The starting design was a 125-residue nanobody directed at a PqqD family protein from an unclassified Raineyella, possibly one domain of that protein.

Target sequence: MTTTQPRRVTRVEPVDRLELDDGVLLLYDRTVIRLTDLGRAVVEMCEQPLTEAEIAERLAAEFGEPPEGGLLEATHRLVEDLLSGDVLRRAEGRR

Starting nanobody: QVQLQESGGGTVQPGGSLKLSCSAAPELAGLLVAMGWFRQAPGQEREFVAGIDLGIGTTYYADSVKGRFTISRDNAMNAVYLQMNSVKAEDTAVYYCAATALFRDPPDPRDYRYWGQGTQVTVSS

Backbone model:
Amino acid sequence: MTTTQPRRVTRVEPVDRLELDDGVLLLYDRTVIRLTDLGRAVVEMCEQPLTEAEIAERLAAEFGEPPEGGLLEATHRLVEDLLSGDVLRRAEGRR
Amino acid sequence: QVQLQESGGGTVQPGGSLKLSCSAAPELAGLLVAMGWFRQAPGQEREFVAGIDLGIGTTYYADSVKGRFTISRDNAMNAVYLQMNSVKAEDTAVYYCAATALFRDPPDPRDYRYWGQGTQVTVSS
């Protein structure tokens, strides 16, 4: 088994935000992005760089664990979605 | 792994109707902010057709389909539908169901990370 260092992600700072009943609106340059409440939570916690495991722990603390399991898999999907949408970015090295 | 599955494609005459369906795998529940439909004709870029917010139910349509197509969802939030009425030859394409954890207006296909395999719609006499 090979060991890899955990990747860390951090948020891309929006120009502004507006909280919604069930999520958040984030303003970037000339675009507005809507996220679910789970997405909002990830953006809030990623003010500092975090690993997916750390994100999953905090999501479970705030929202509970998914009843069918798969917390890390669900967290990974959400993090990858937010990376793909430029709401998160990979942090360089350790911080 | 198939996380969205389309059905309902086929051949329809101009002016006719067709209904497409898409179901999302249960492991996506709670992660998605929106689902919708894109289409791609041969030699063209994939284009947005219709989308629906999975929270409050707001619907969005490309100008080319407004008034003819209707997107809807069922209350279980596992499925969305595209009712295609008054179809035209220009509607011939492969139709893809897609879903996203973040939504921007106008919709950007790069944000949609979950895609079905596509279903062919052919409008011909």

Nothing was measured in the lab; every structure and outcome here was computed. Numbering runs sequentially along each chain, not by an antibody scheme.

The nanobody sat across a target strand (Thr31 to Thr36) and a neighboring helix. Its CDR3 loop paired with the strand through the backbone of Phe103, while Leu102 and Arg104 rested on target Ile33. Further along that loop, Ala101, Arg113 and Tyr114 surrounded the helix's Asp81. From CDR1, Leu31 met target Arg77 and Val33 lay along the strand, and from CDR2, Asp53 formed a salt bridge with target Arg34. Each variant was compared with the parent, the best design up to that point.

## Variant 1: Arg113Tyr

Arg113Tyr was predicted to be strongly unfavorable. This CDR3 arginine had lain against target Glu80, Asp81 and Ser84, forming a salt bridge with Asp81. With tyrosine, the binder could not be placed reliably, suggesting that this acidic patch needed the positive charge.

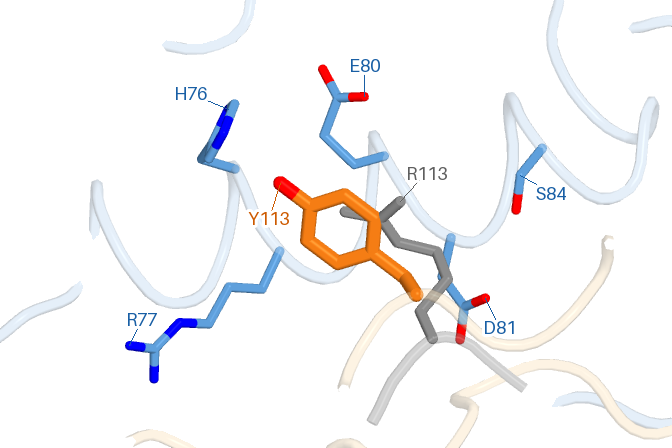
Arg113Tyr near target Glu80, Asp81 and Ser84, with the old side chain gray, the new one orange and target residues blue. The close-ups each come from a single predicted structure, whose polar contacts are dashed; the discussion ignores those that don't recur across predictions.

## Variant 2: Asp105Leu

With Asp105Leu, the binder was expected to bind much as before. The CDR3 aspartate had only grazed target Val32. Leucine's backbone hydrogen-bonded to target Thr31 and Val32, but binder Arg110 lost its backbone bond to target Ser84, perhaps offsetting the gain.

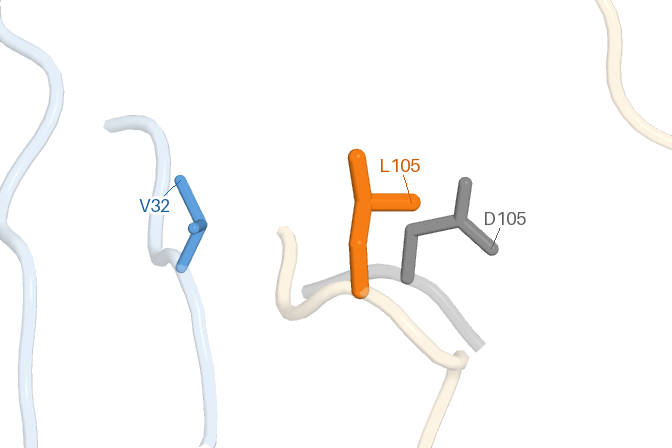
Asp105Leu beside target Val32.

## Variant 3: Asp105Gly

The Asp105Gly variant lost predicted affinity. Glycine merely brushed target Thr31 and Val32, and the bond from binder Arg110 to target Ser84 again disappeared. Since leucine was tolerated, glycine's flexibility is a likelier cause than the missing charge.

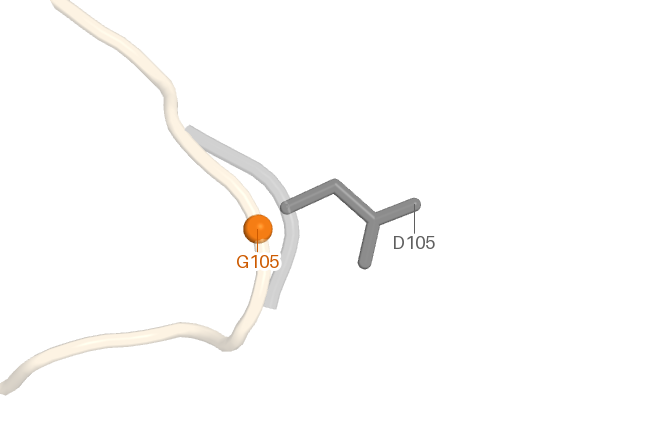
Asp105Gly, with no target residue close enough to draw.

## Variant 4: Leu102Arg

Compared with the parent, the binder carrying Leu102Arg showed a large loss of predicted affinity. Leucine had nestled among target Ile33, Leu35 and Gly85, and no dependable complex emerged with arginine. Burying a charge in this greasy spot was probably too costly.

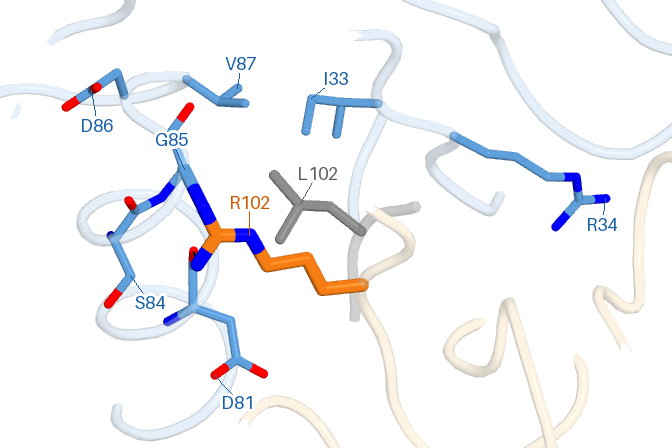
Leu102Arg among target Ile33, Asp81, Gly85 and Val87.

## Variant 5: Arg104Leu

Arg104Leu came out far worse than the parent in the prediction. Arginine had leaned on target Ile33 and hydrogen-bonded to the backbone of target Gly85. Leucine's side chain can donate no such bond, which may explain why the binder's position became uncertain.

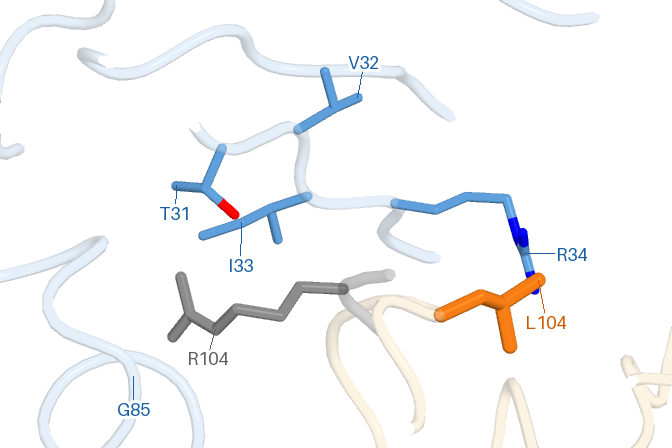
Arg104Leu laid onto the earlier design's pose, near target Ile33 and Gly85.

## Variant 6: Phe103Leu

In the Phe103Leu variant, the modelled interaction was strengthened. Both residues made the same backbone hydrogen bond to target Arg34. Elsewhere, binder Arg110 lost its bond to target Ser84, and binder Arg113 left target Glu80, so the contacts did not explain the gain. This variant became the parent.

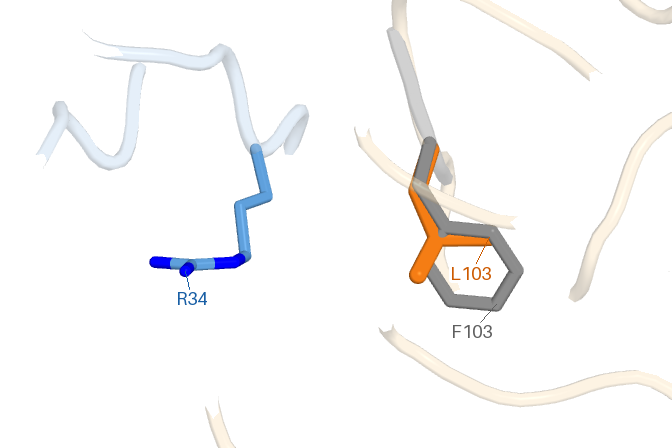
Phe103Leu beside target Arg34.

## Variant 7: Glu27Tyr

Glu27Tyr had essentially no predicted effect. The CDR1 glutamate had skimmed target Arg77, whereas tyrosine settled on target Ala74, as did binder Leu31. Binder Gly30 also gained a backbone bond to target Thr36. These extra contacts brought no clear benefit, and the parent stayed.

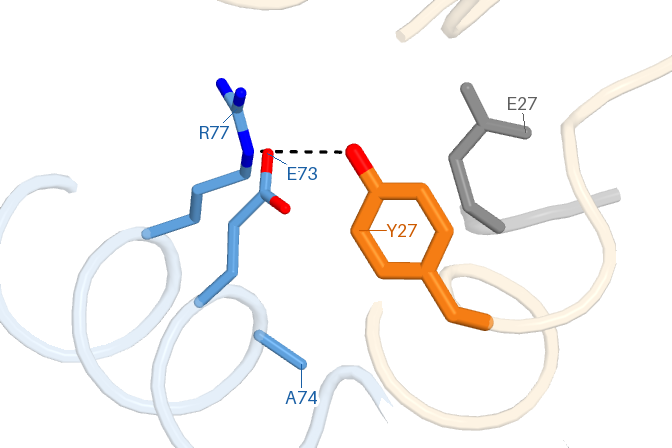
Glu27Tyr near target Glu73, Ala74 and Arg77.

## Variant 8: Leu32Ala

With Leu32Ala, the binder was expected to hold the target about as well as before. Either side chain at this CDR1 position had only glancing contact with target Thr36, so trimming it apparently removed little.

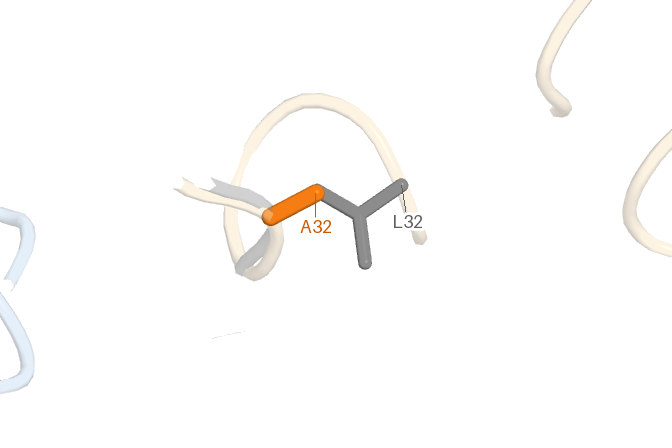
Leu32Ala, with no target residue within drawing range.

## Variant 9: Gly30Ser + Ala101Trp + Arg113Tyr

The Gly30Ser + Ala101Trp + Arg113Tyr variant lost much of its predicted affinity and had no trustworthy placement. Gly30 had lightly touched target Thr36 and Leu38, while Ala101 and Arg113 had met target Asp81. Tryptophan may have crowded the helix, but Arg113Tyr alone had already been enough to cause such a drop.

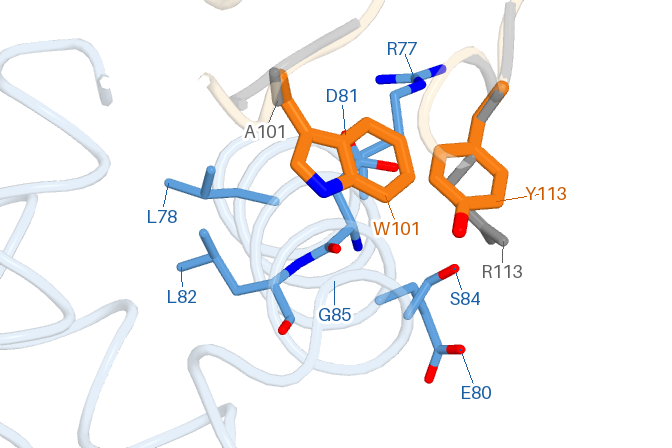
Ala101Trp and Arg113Tyr laid onto the earlier design's pose, near target Leu78, Asp81 and Ser84.

## Variant 10: Leu32Phe

Relative to the parent, the binder carrying Leu32Phe showed no real change in predicted affinity. The ring, like leucine and alanine, only grazed target Thr36, so size seemed unimportant here.

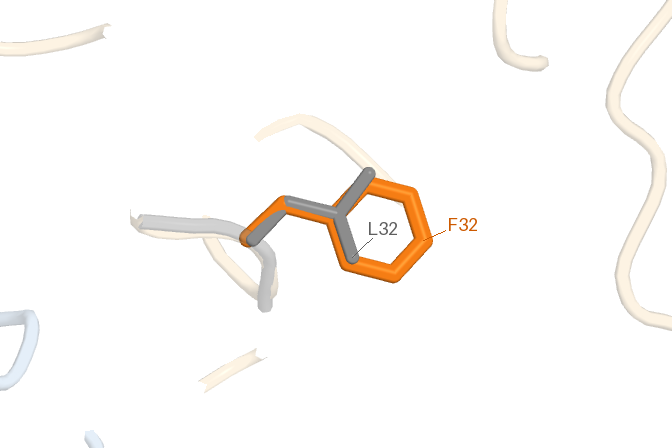
Leu32Phe, with no target residue near enough to show.

## Variant 11: Gly30His + Leu103Glu + Arg113Ala

Gly30His + Leu103Glu + Arg113Ala was computed to be far worse than the parent, with no reliable complex. It added bulk near target Thr36 and Leu38, put a charge on the residue paired with target Arg34, and removed the salt bridge to target Asp81. The last is a plausible cause, though no edit was isolated.

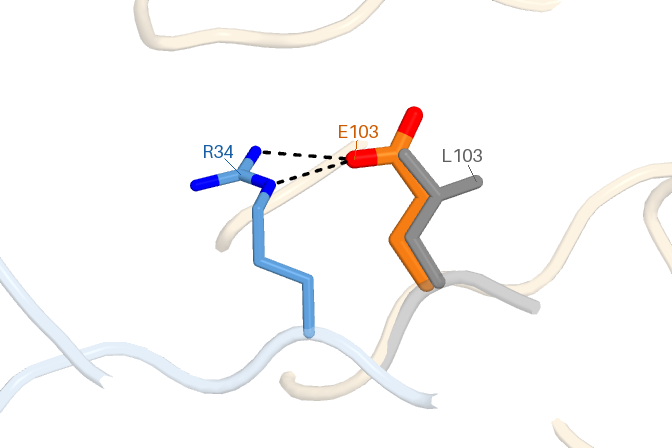
Leu103Glu beside target Arg34.

## Variant 12: Pro106Phe

In the Pro106Phe variant, the predicted interaction was preserved. Neither residue at this CDR3 position touched the target consistently. Binder Leu102 and Arg104 gained contact with target Leu35 and Gly85, respectively, while binder Asp53 and Arg113 fitted less closely against target Arg34 and Asp81. The parent was retained.

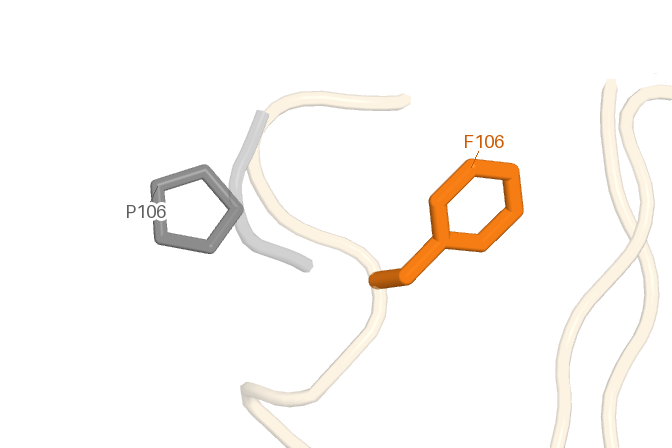
Pro106Phe, with the old binder laid onto the new pose and no target residue close enough to draw.

## Variant 13: Leu31Asp + Leu103Phe + Asp105Tyr

Leu31Asp + Leu103Phe + Asp105Tyr was predicted to be unfavorable. Asp31 replaced a nonpolar contact with target Arg77 by a salt bridge, and binder Glu27 and Leu28 also engaged that arginine. Positions 103 and 105 kept their backbone bonds to the strand, and Tyr105 added one to target Thr31. Undoing Phe103Leu may have contributed to the loss, as may the cost of stripping water from Asp31.

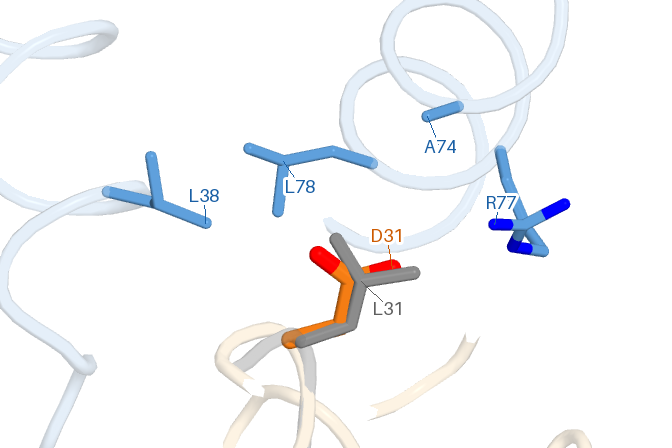
Leu31Asp among target Leu38, Ala74, Arg77 and Leu78.

## Variant 14: Asp105Leu + Arg113Lys + Tyr114Asn

With Asp105Leu + Arg113Lys + Tyr114Asn, the binder was expected to bind less tightly. Lys113 and Asn114 scarcely reached the helix, losing the salt bridge and side-chain hydrogen bond to target Asp81. Gains elsewhere, including Leu105 against target Val32 and a backbone bond from Ala101 to target Asp81, did not compensate. Asp105Leu had been neutral earlier, which points to the other two edits.

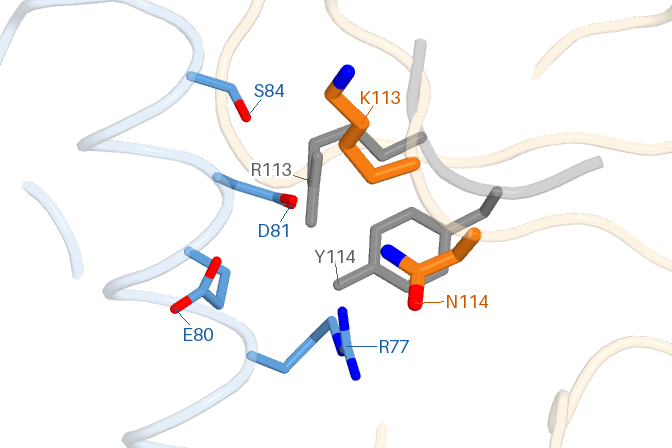
Arg113Lys and Tyr114Asn facing target Arg77, Glu80, Asp81 and Ser84.

## Variant 15: Asp53Leu + Ile56Leu + Arg104Leu

The Asp53Leu + Ile56Leu + Arg104Leu variant suffered a large predicted loss of affinity, and its binding position was unresolved. Asp53 had paired with target Arg34, which Ile56 had brushed, and Arg104 had bonded to target Gly85. Because Arg104Leu was so damaging alone, the cost of the CDR2 edits could not be judged.

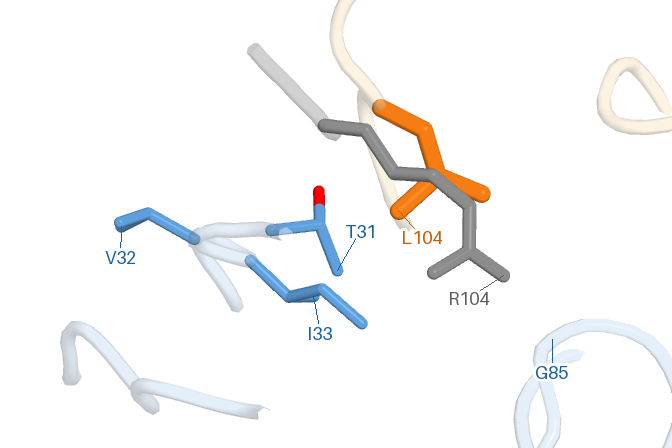
Arg104Leu laid onto the earlier design's pose, beside target Val32, Ile33 and Gly85.

## Variant 16: Gly30Pro + Leu31Ile + Leu32Phe

Against the parent, the binder carrying Gly30Pro + Leu31Ile + Leu32Phe showed a gain in predicted affinity. Residue 31 shifted from target Arg77 to the hydrophobic Leu78, positions 30 and 32 stayed marginal, and binder Leu102 lost contact with target Gly85. A better nonpolar fit or a proline-stiffened CDR1 might be responsible, but neither was tested alone. All three edits passed into the new parent.

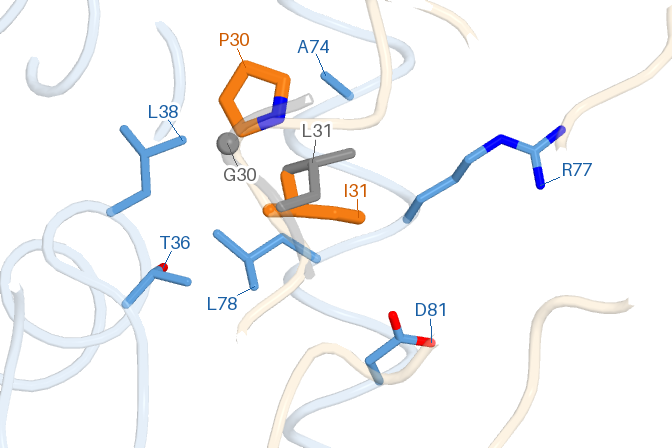
Leu31Ile and Gly30Pro near target Thr36, Leu38, Arg77 and Leu78.

## Variant 17: Ile56Leu

Ile56Leu was computed to be roughly equivalent to the parent. Leucine lay against target Arg34, which isoleucine had only skimmed, but the closer CDR2 contact made no clear difference and was not kept.

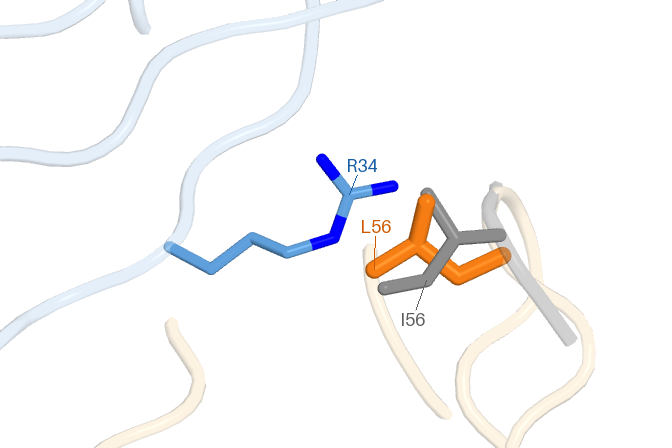
Ile56Leu beside target Arg34.

## Variant 18: Leu102Ile

In the Leu102Ile variant, the modelled interaction held steady. Isoleucine retained leucine's contacts with target Ile33 and Leu82 and added Leu35. Either branched hydrophobic side chain seemed to suit this spot, and leucine stayed.

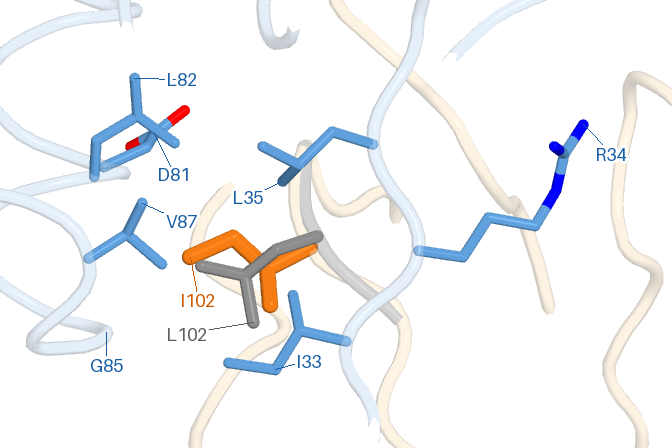
Leu102Ile among target Ile33, Leu35 and Leu82.

## Variant 19: Tyr114His

Tyr114His was predicted to be favorable. Like tyrosine, histidine lay against target Arg77 and Asp81 and hydrogen-bonded to Asp81. Binder Ala101 gained a backbone bond to that aspartate, and Leu102 regained target Gly85. The smaller ring may have let CDR3 settle better, although binder Arg113 fitted less snugly against target Asp81 and binder Glu27 approached the like-charged target Glu68. The edit was kept.

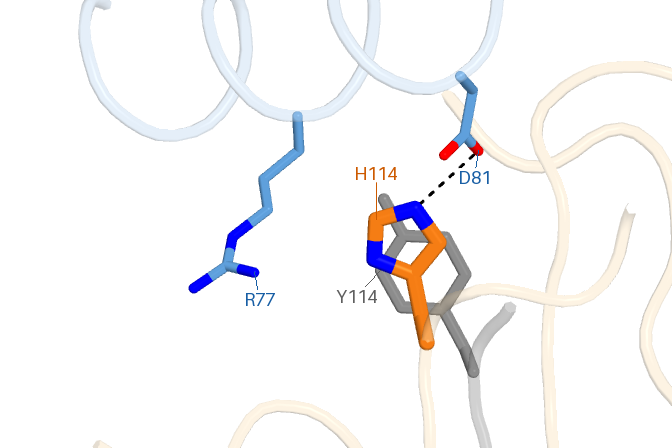
Tyr114His beside target Arg77 and Asp81.

## What the target wants

The best design carried Gly30Pro + Leu31Ile + Leu32Phe + Phe103Leu + Tyr114His. It was predicted to bind far better than the start, with a confidently modelled interface.

Final nanobody: QVQLQESGGGTVQPGGSLKLSCSAAPELAPIFVAMGWFRQAPGQEREFVAGIDLGIGTTYYADSVKGRFTISRDNAMNAVYLQMNSVKAEDTAVYYCAATALLRDPPDPRDYRHWGQGTQVTVSS

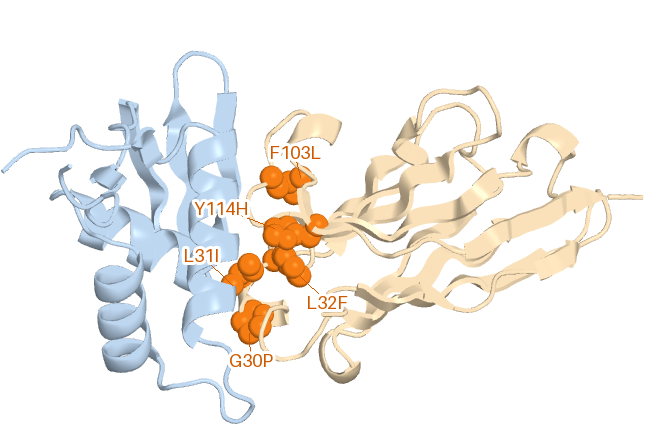
The whole final complex, with the target pale blue, the binder pale orange and side chains that differ from the start as orange spheres.

The predictions favor a CDR3 that grips both strand and helix. Target Asp81 is best served by arginine at binder position 113 and a hydrogen-bonding ring at 114, with histidine preferred to tyrosine. Position 102 needs a hydrophobic residue such as leucine or isoleucine against target Ile33, and 104 suits arginine, which reaches the backbone of target Gly85. Positions 103 and 105 pair with the strand through their backbones, with leucine preferred to phenylalanine at 103.

In CDR1, the predictions favor Pro30 and Ile31 together, with the isoleucine against target Arg77 and Leu78. Binder Val33, Asp53 and Ala101 also sit in the interface, but none was edited alone. Positions 27, 32, 56 and 106 tolerated the single edits tried.

The predictions argue against replacing Arg104 or Arg113, putting a charge at 102, or using glycine at 105. They also caution against judging an edit by added contacts, which often brought no computed gain.